The target is an effector-associated domain-containing protein from Frankiaceae, possibly a single domain of it.

Target sequence: MNLLSDRELAELARVYYQPFSVSQLLQRAGLDSSRQPVISGAYSSAMYWQAVNNYIGDSRDPDLRGRILNLARSDYPANSVFVRGVADAASGR

Starting nanobody, numbered sequentially rather than by an antibody scheme: QVQLQESGGGSVQAGGSLKLSCAASGRTLSTYLMGWFRQAPGQDREFVATIYRSGGTLYADSVKGRFTISRDNAKNTGYLQMNSLKPEDTAVYYCAANEGGWLVSTSRVDYWGQGTQVTVSS

Predicted structure:
Amino acid sequence: MNLLSDRELAELARVYYQPFSVSQLLQRAGLDSSRQPVISGAYSSAMYWQAVNNYIGDSRDPDLRGRILNLARSDYPANSVFVRGVADAASGR
Amino acid sequence: QVQLQESGGGSVQAGGSLKLSCAASGRTLSTYLMGWFRQAPGQDREFVATIYRSGGTLYADSVKGRFTISRDNAKNTGYLQMNSLKPEDTAVYYCAANEGGWLVSTSRVDYWGQGTQVTVSS
């Protein structure tokens, strides 16, 4: 399963809640600005992260979830959700 | 090229339900993101819901829990089931589609329908 879990989505939305921080994280994960959503100030962080996860589900990039979680763990190495998520993504869970 | 035609609009009392349809022709809708936007008088066109190719859905916070987007690829048709309607849902509803990875703003829409009026009276 290559989708972010509900727990991973909630924690990403809590930690990366500003449009710029989400955009920079996605760019670091290899999703250049032309392939990212147009951010509206009317959208909640949770809504934006759900859009990202739907994109993951549509894409043929099986590693995107893992790259996002690895970068998030690198930014926040003590965050147990990201640490667990990296392990889960690596094992196909 | 895809052409989109909405149907199912009309007038209902608050608390009522309507189901909108968006029939696509010209090309199969299955390779597109498909969604709904709406425009109330004096307002900009706003995002309502999107359904992704793999079936994931996204809703504006104002409609989440009341509206359900779906599609039937065999019929090349998308749907918006609208329950618990409120007067503030009154708007022209537009079907929208694109071939990209995101359909949450008007700037990403490749194809628009002509719109169908939904009026919710108190």

All structures and binding effects described here are computed predictions, not measurements.

## Trial 1: G56F and G101N

The variant with G56F in CDR2 and G101N in CDR3 is predicted to be strongly detrimental to binding. In the starting design, these glycines only graze the target, G56 at its N54 and G101 at its Y55. The variant has no reliable bound structure, so there are no new contacts to inspect. One larger side chain may not fit, or a loop may need the backbone freedom of glycine, but the two replacements cannot be separated. The starting design remains the parent.

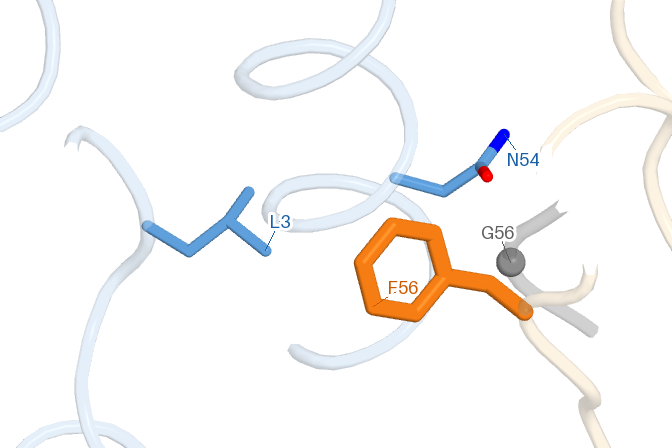
G56F near target L3 and N54, with the old side chain in gray, the new one in orange and target residues in blue. The close-ups each come from a single predicted structure, whose polar contacts are dashed; a bond that most other predictions lack is treated as absent in the text.

## Trial 2: R53K and L58I

According to the structural model, R53K with L58I, both in CDR2, decreases binding to the target. K53 keeps the arginine's packing and backbone hydrogen bond with target D58 but loses the salt bridge. I58 covers the same helical patch as leucine: target M47, Q50 and A51. Elsewhere, binder Y52 gains packing against target Y55, and binder R108 gains a hydrogen bond to the backbone of target S34. Either the lost salt bridge or isoleucine's different shape could be responsible, and neither replacement is kept.

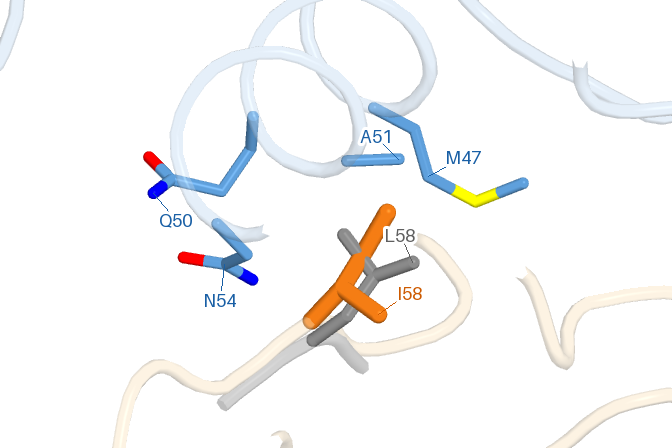
L58I beside target M47, Q50, A51 and N54.

## Trial 3: L58T

Incorporating L58T alone is expected to reduce affinity sharply. Threonine still touches target M47 and adds a hydrogen bond to target N54, but it no longer reaches Q50 or A51. A short polar side chain seems a poor substitute for leucine's nonpolar cover of this helix, even with the extra bond. The parent keeps L58.

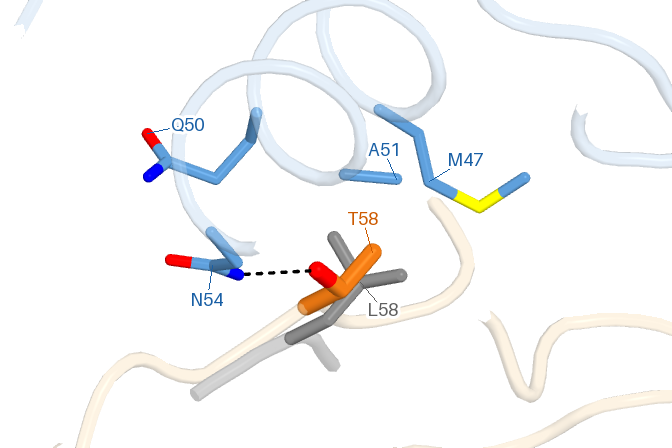
L58T with target M47, Q50, A51 and N54.

## Trial 4: L58I and W102L

Under L58I and W102L, the interface is predicted to become much weaker. In the parent, W102 of CDR3 lies against target R35, Q36, P37, A51, V52 and Y55 and hydrogen bonds to the R35 backbone. The model cannot place the variant with confidence. Altering this broad contact together with L58 may disturb two anchors at once, although the share of each is unknown. Both replacements are dropped.

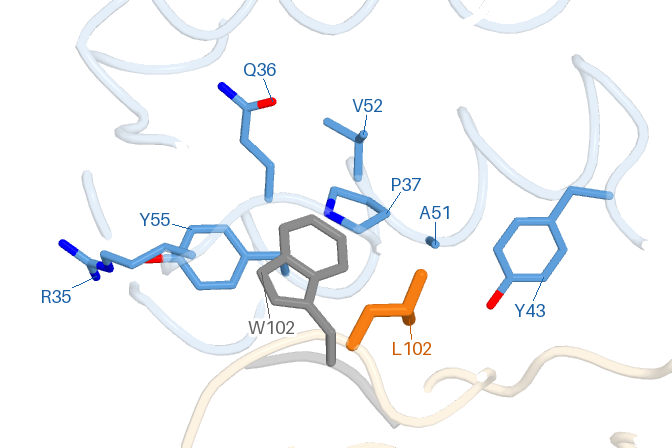
W102L among target R35, Q36, P37, Y43, A51, V52 and Y55.

## Trial 5: L33Y

The computed verdict on L33Y, in CDR1, is strongly detrimental. Leucine makes only marginal contact with target D58, whereas tyrosine hydrogen bonds to it. Binder S54 also gains packing there, but binder R53 loses both its packing and its salt bridge with D58. The tyrosine appears to intrude on an arrangement that CDR2 already makes around this aspartate, so its new bond comes at a neighbor's expense. L33 stays.

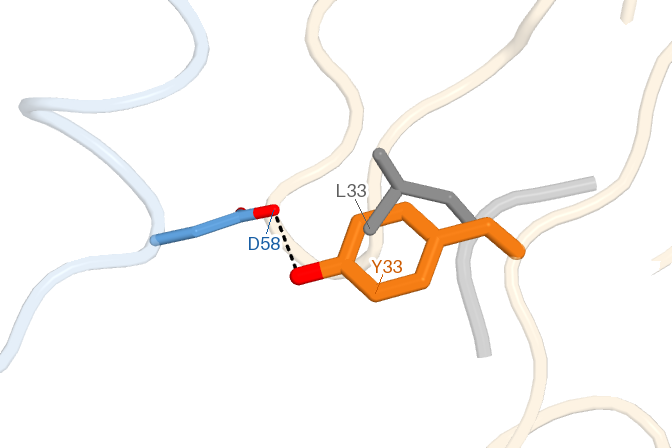
L33Y next to target D58.

## Trial 6: R53S and L58F

The model indicates that R53S with L58F greatly decreases binding. No trustworthy pose emerges. Serine cannot offer target D58 the reach or charge of arginine, and a rigid phenyl ring may be too bulky for leucine's place on the helix. Both explanations are inferences from chemistry, and the parent is unchanged.

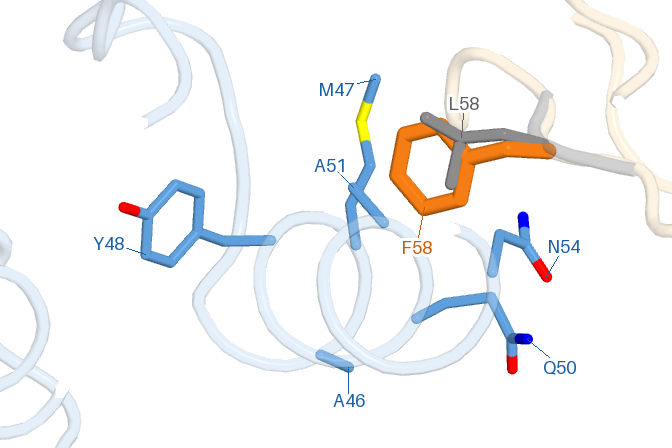
L58F, with the variant laid onto the parent's pose, near target A46, M47, Y48, Q50, A51 and N54.

## Trial 7: L58T and G101A

Combining L58T with G101A is predicted to reduce affinity. As before, T58 touches target M47 and hydrogen bonds to target N54 while giving up Q50 and A51. The new methyl group of A101 packs against target Y55, which glycine only brushed, and binder V104 loses its backbone hydrogen bond to target Y43. The setback is smaller than with L58T alone, suggesting that alanine recovers some ground. The pair still falls short of the parent and is not carried forward.

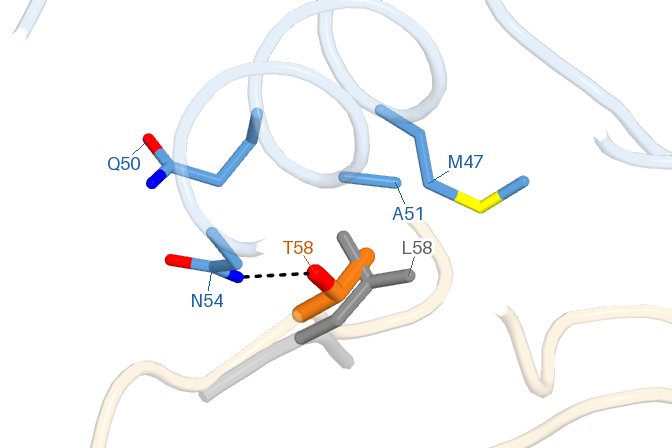
L58T against target M47, Q50, A51 and N54.

## Trial 8: W102F

With W102F, the modelled interface becomes stronger. Phenylalanine gives up the indole's hydrogen bond to the backbone of target R35, retains packing against R35, Q36, P37, A51, V52 and Y55, and also reaches target L31. The smaller ring probably settles more comfortably into this site between loop and helix, and the lost bond appears dispensable. This variant becomes the parent.

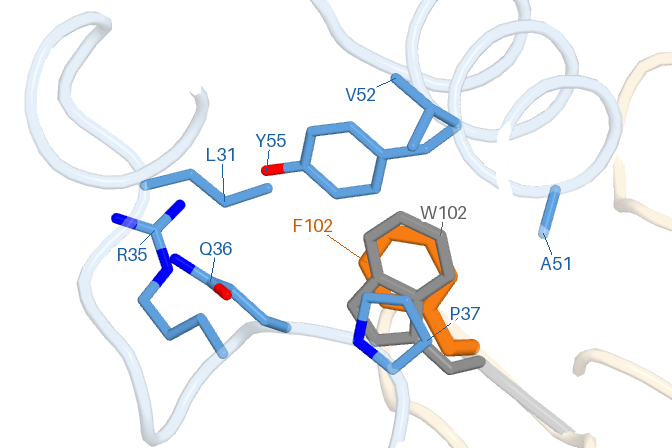
W102F surrounded by target L31, R35, Q36, P37, A51, V52 and Y55.

## Trial 9: S54N

The S54N variant, altered in CDR2, is predicted to be detrimental. Serine hydrogen bonds to target D58 through both its backbone and its side chain. Asparagine makes neither bond here, instead packing on D58 and bonding to the backbone of target G57. Binder R53 also ends up near the like charge of target R60. The cost may come from this rearrangement around D58 more than from any single lost bond. The parent keeps S54.

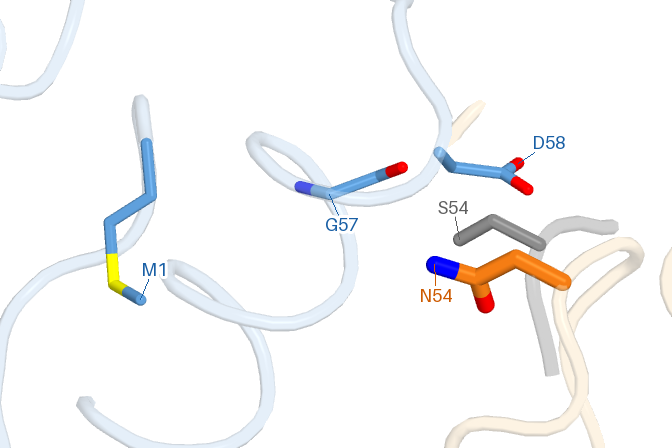
S54N near target M1, G57 and D58.

## Trial 10: S54N and V104S

In the structural model, S54N together with V104S in CDR3 decreases binding. This time the binder's asparagine keeps the backbone hydrogen bond to target D58, while packing on target G57 and bonding to its backbone. In the parent, V104 packs against target M47 and makes a backbone hydrogen bond to target Y43. Serine trades both for a bond to the backbone of target V38. That trade looks unfavorable, but S54N already fares poorly alone, so the effect of V104S is unclear. Neither is retained.

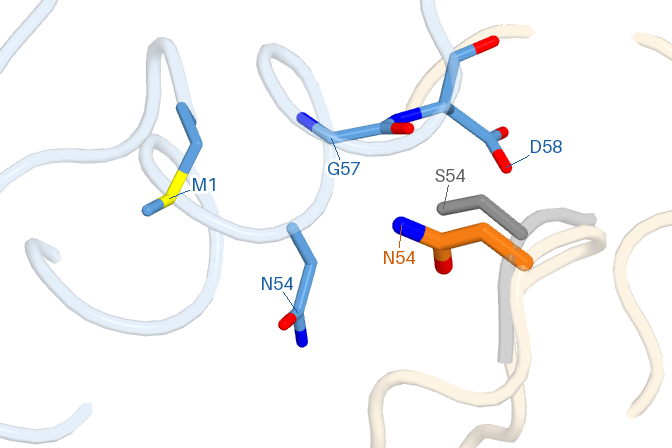
S54N with target M1, N54, G57 and D58.

## Trial 11: G56N and S105H

Incorporating G56N in CDR2 and S105H in CDR3 is expected to leave affinity essentially unaltered. Binder N56 packs against target N54, which glycine scarcely reached, and H105 rests on target V38 just as serine did. Both positions seem able to take these larger polar side chains without a net benefit, though opposing effects could cancel. The W102F design remains the parent.

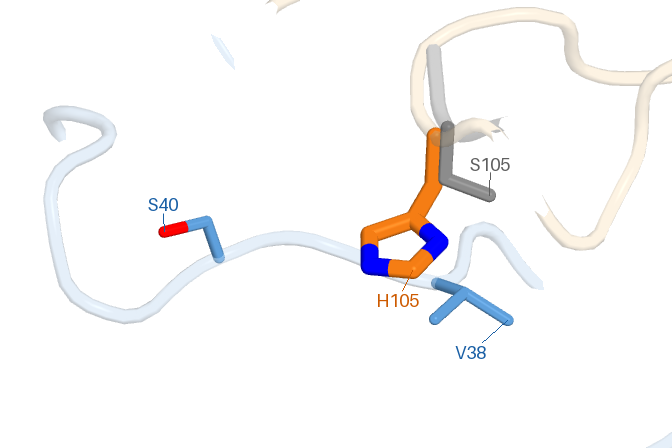
S105H beside target V38 and S40.

## Trial 12: S54R and V104L

Under S54R and V104L, the interface is predicted to grow stronger. R54 keeps the backbone hydrogen bond to target D58 and loses the one made by serine's hydroxyl. L104 preserves the backbone bond to target Y43 and shifts its packing from M47 to P37 and Y43. The longer nonpolar side chain plausibly suits those two rings, while arginine brings positive charge near an aspartate, though without a salt bridge. Neither can be credited alone, and both enter the new parent.

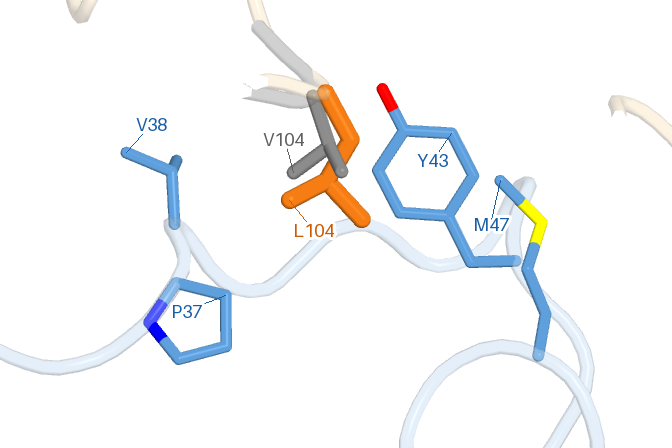
V104L among target P37, V38, Y43 and M47.

## Trial 13: L58Y and L104H

The prediction for L58Y with L104H is strongly detrimental. The model finds no dependable binding arrangement. Both replacements put a rigid, more polar ring where leucine supplies nonpolar packing, at position 58 against target M47, Q50 and A51 and at position 104 against target P37 and Y43. Either could be a misfit, and both leucines stay.

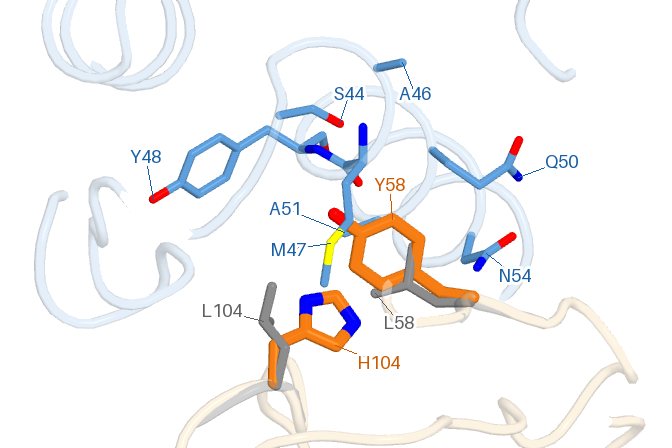
L58Y and L104H, with the variant laid onto the parent's pose, near target S44, A46, M47, Y48, Q50, A51 and N54.

## Trial 14: R53K and F102Q

According to the model, R53K with F102Q increases binding to the target. K53 again loses the salt bridge to target D58 while keeping the packing and backbone hydrogen bond. Q102 gives up target L31, V52 and Y55, still packs on R35, Q36, P37 and A51, and hydrogen bonds to the backbones of R35 and A51. Binder R108 also gains a bond to the backbone of target S33 and packing on S34.

Glutamine's amide may suit this site by linking backbone groups on both sides of it, but its contribution is not isolated from that of R53K. The result does show that the salt bridge is not essential here, which casts more suspicion on L58I in trial 2. Both replacements join the parent.

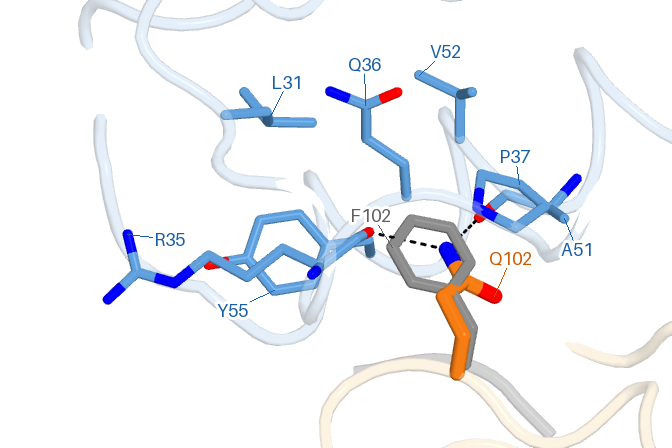
F102Q among target L31, R35, Q36, P37, A51, V52 and Y55.

## Trial 15: Y52T

Introducing Y52T in CDR2 is expected to reduce affinity substantially. Tyrosine spans target N54 and D58, whereas threonine touches only D58. The losses also spread: binder R54 stops packing on D58, and binder Q102 stops packing on target R35 and Q36. The aromatic ring may therefore help seat both CDR2 and CDR3, in addition to making its own contacts. Y52 is retained.

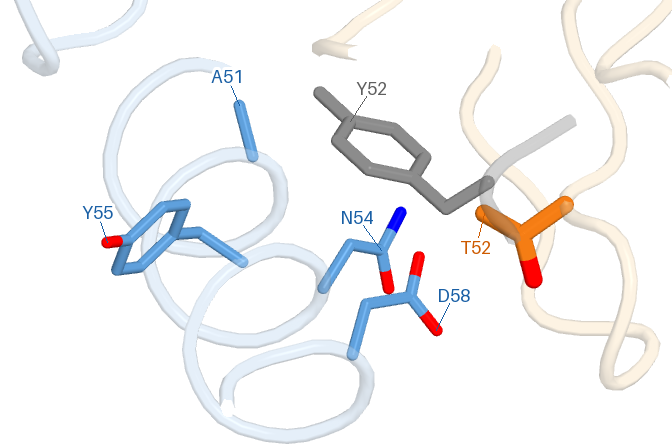
Y52T with target A51, N54, Y55 and D58.

## Trial 16: K53R and L58M

With K53R and L58M, the computed interface becomes weaker. Arginine restores the salt bridge to target D58, and methionine keeps the packing on target M47, Q50 and A51 while extending to N54. The contacts look richer, so they do not explain the outcome. Methionine's flexibility could carry a cost, or lysine could suit this parent better. Neither replacement is kept.

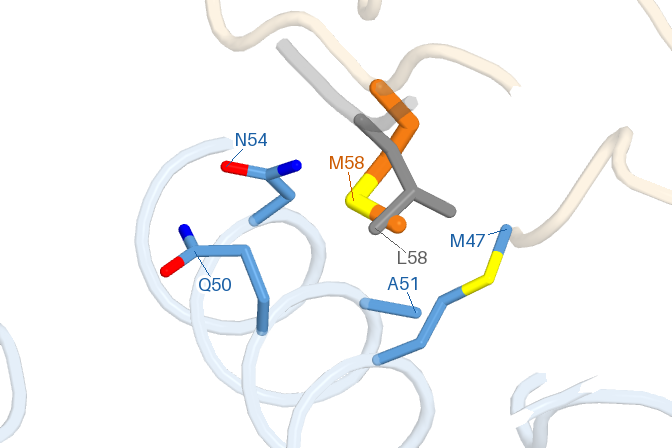
L58M beside target M47, Q50, A51 and N54.

## The resulting design

The best design is the trial 14 variant, which differs from the start by R53K, S54R, W102Q and V104L. Its interface is modelled with confidence, and it is predicted to bind far better than the starting nanobody.

Final sequence: QVQLQESGGGSVQAGGSLKLSCAASGRTLSTYLMGWFRQAPGQDREFVATIYKRGGTLYADSVKGRFTISRDNAKNTGYLQMNSLKPEDTAVYYCAANEGGQLLSTSRVDYWGQGTQVTVSS

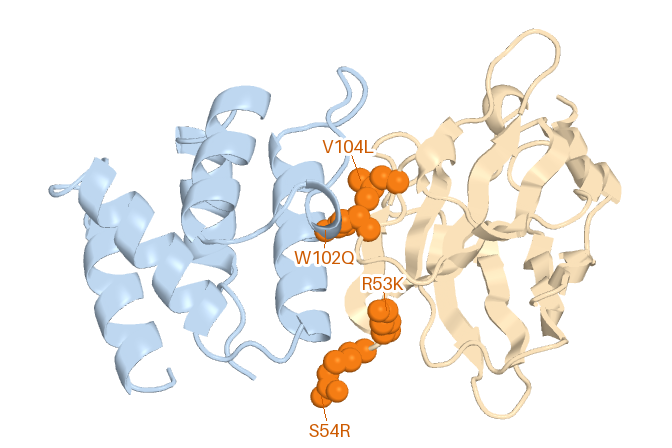
The whole final complex, with the target in pale blue, the binder in pale orange and the side chains that differ from the start as orange spheres.

## What the target wants

Along the target helix from M47 to D58, the predictions favor leucine at binder position 58 and tyrosine at 52. Every variant that replaces L58 fares worse, although only threonine is tested alone. Target D58 is held by backbone hydrogen bonds from binder positions 53 and 54, and target N54 by one from binder T57. The favored design has long basic side chains at 53 and 54 but no salt bridge to D58, and it tolerates R54 near the like charge of target R60.

For CDR3, the predictions favor a side chain at 102 that fits between target R35 to P37 and A51. Phenylalanine improves on tryptophan, and glutamine, alongside K53, does better still. Leucine at 104, introduced with R54, covers target P37 and Y43 while keeping the backbone bond to Y43. Binder R108 extends the interface by bonding to the backbones of target S33, S34 and Q36.

The predictions argue against tyrosine at 33, asparagine at 54 and threonine at 52 or 58. On evidence from paired replacements only, they also discourage aromatic rings at 58, serine or histidine at 104, and the combination of G56F with G101N. A new hydrogen bond is a poor bargain in these models when it costs L58's packing or disrupts CDR2's hold on target D58.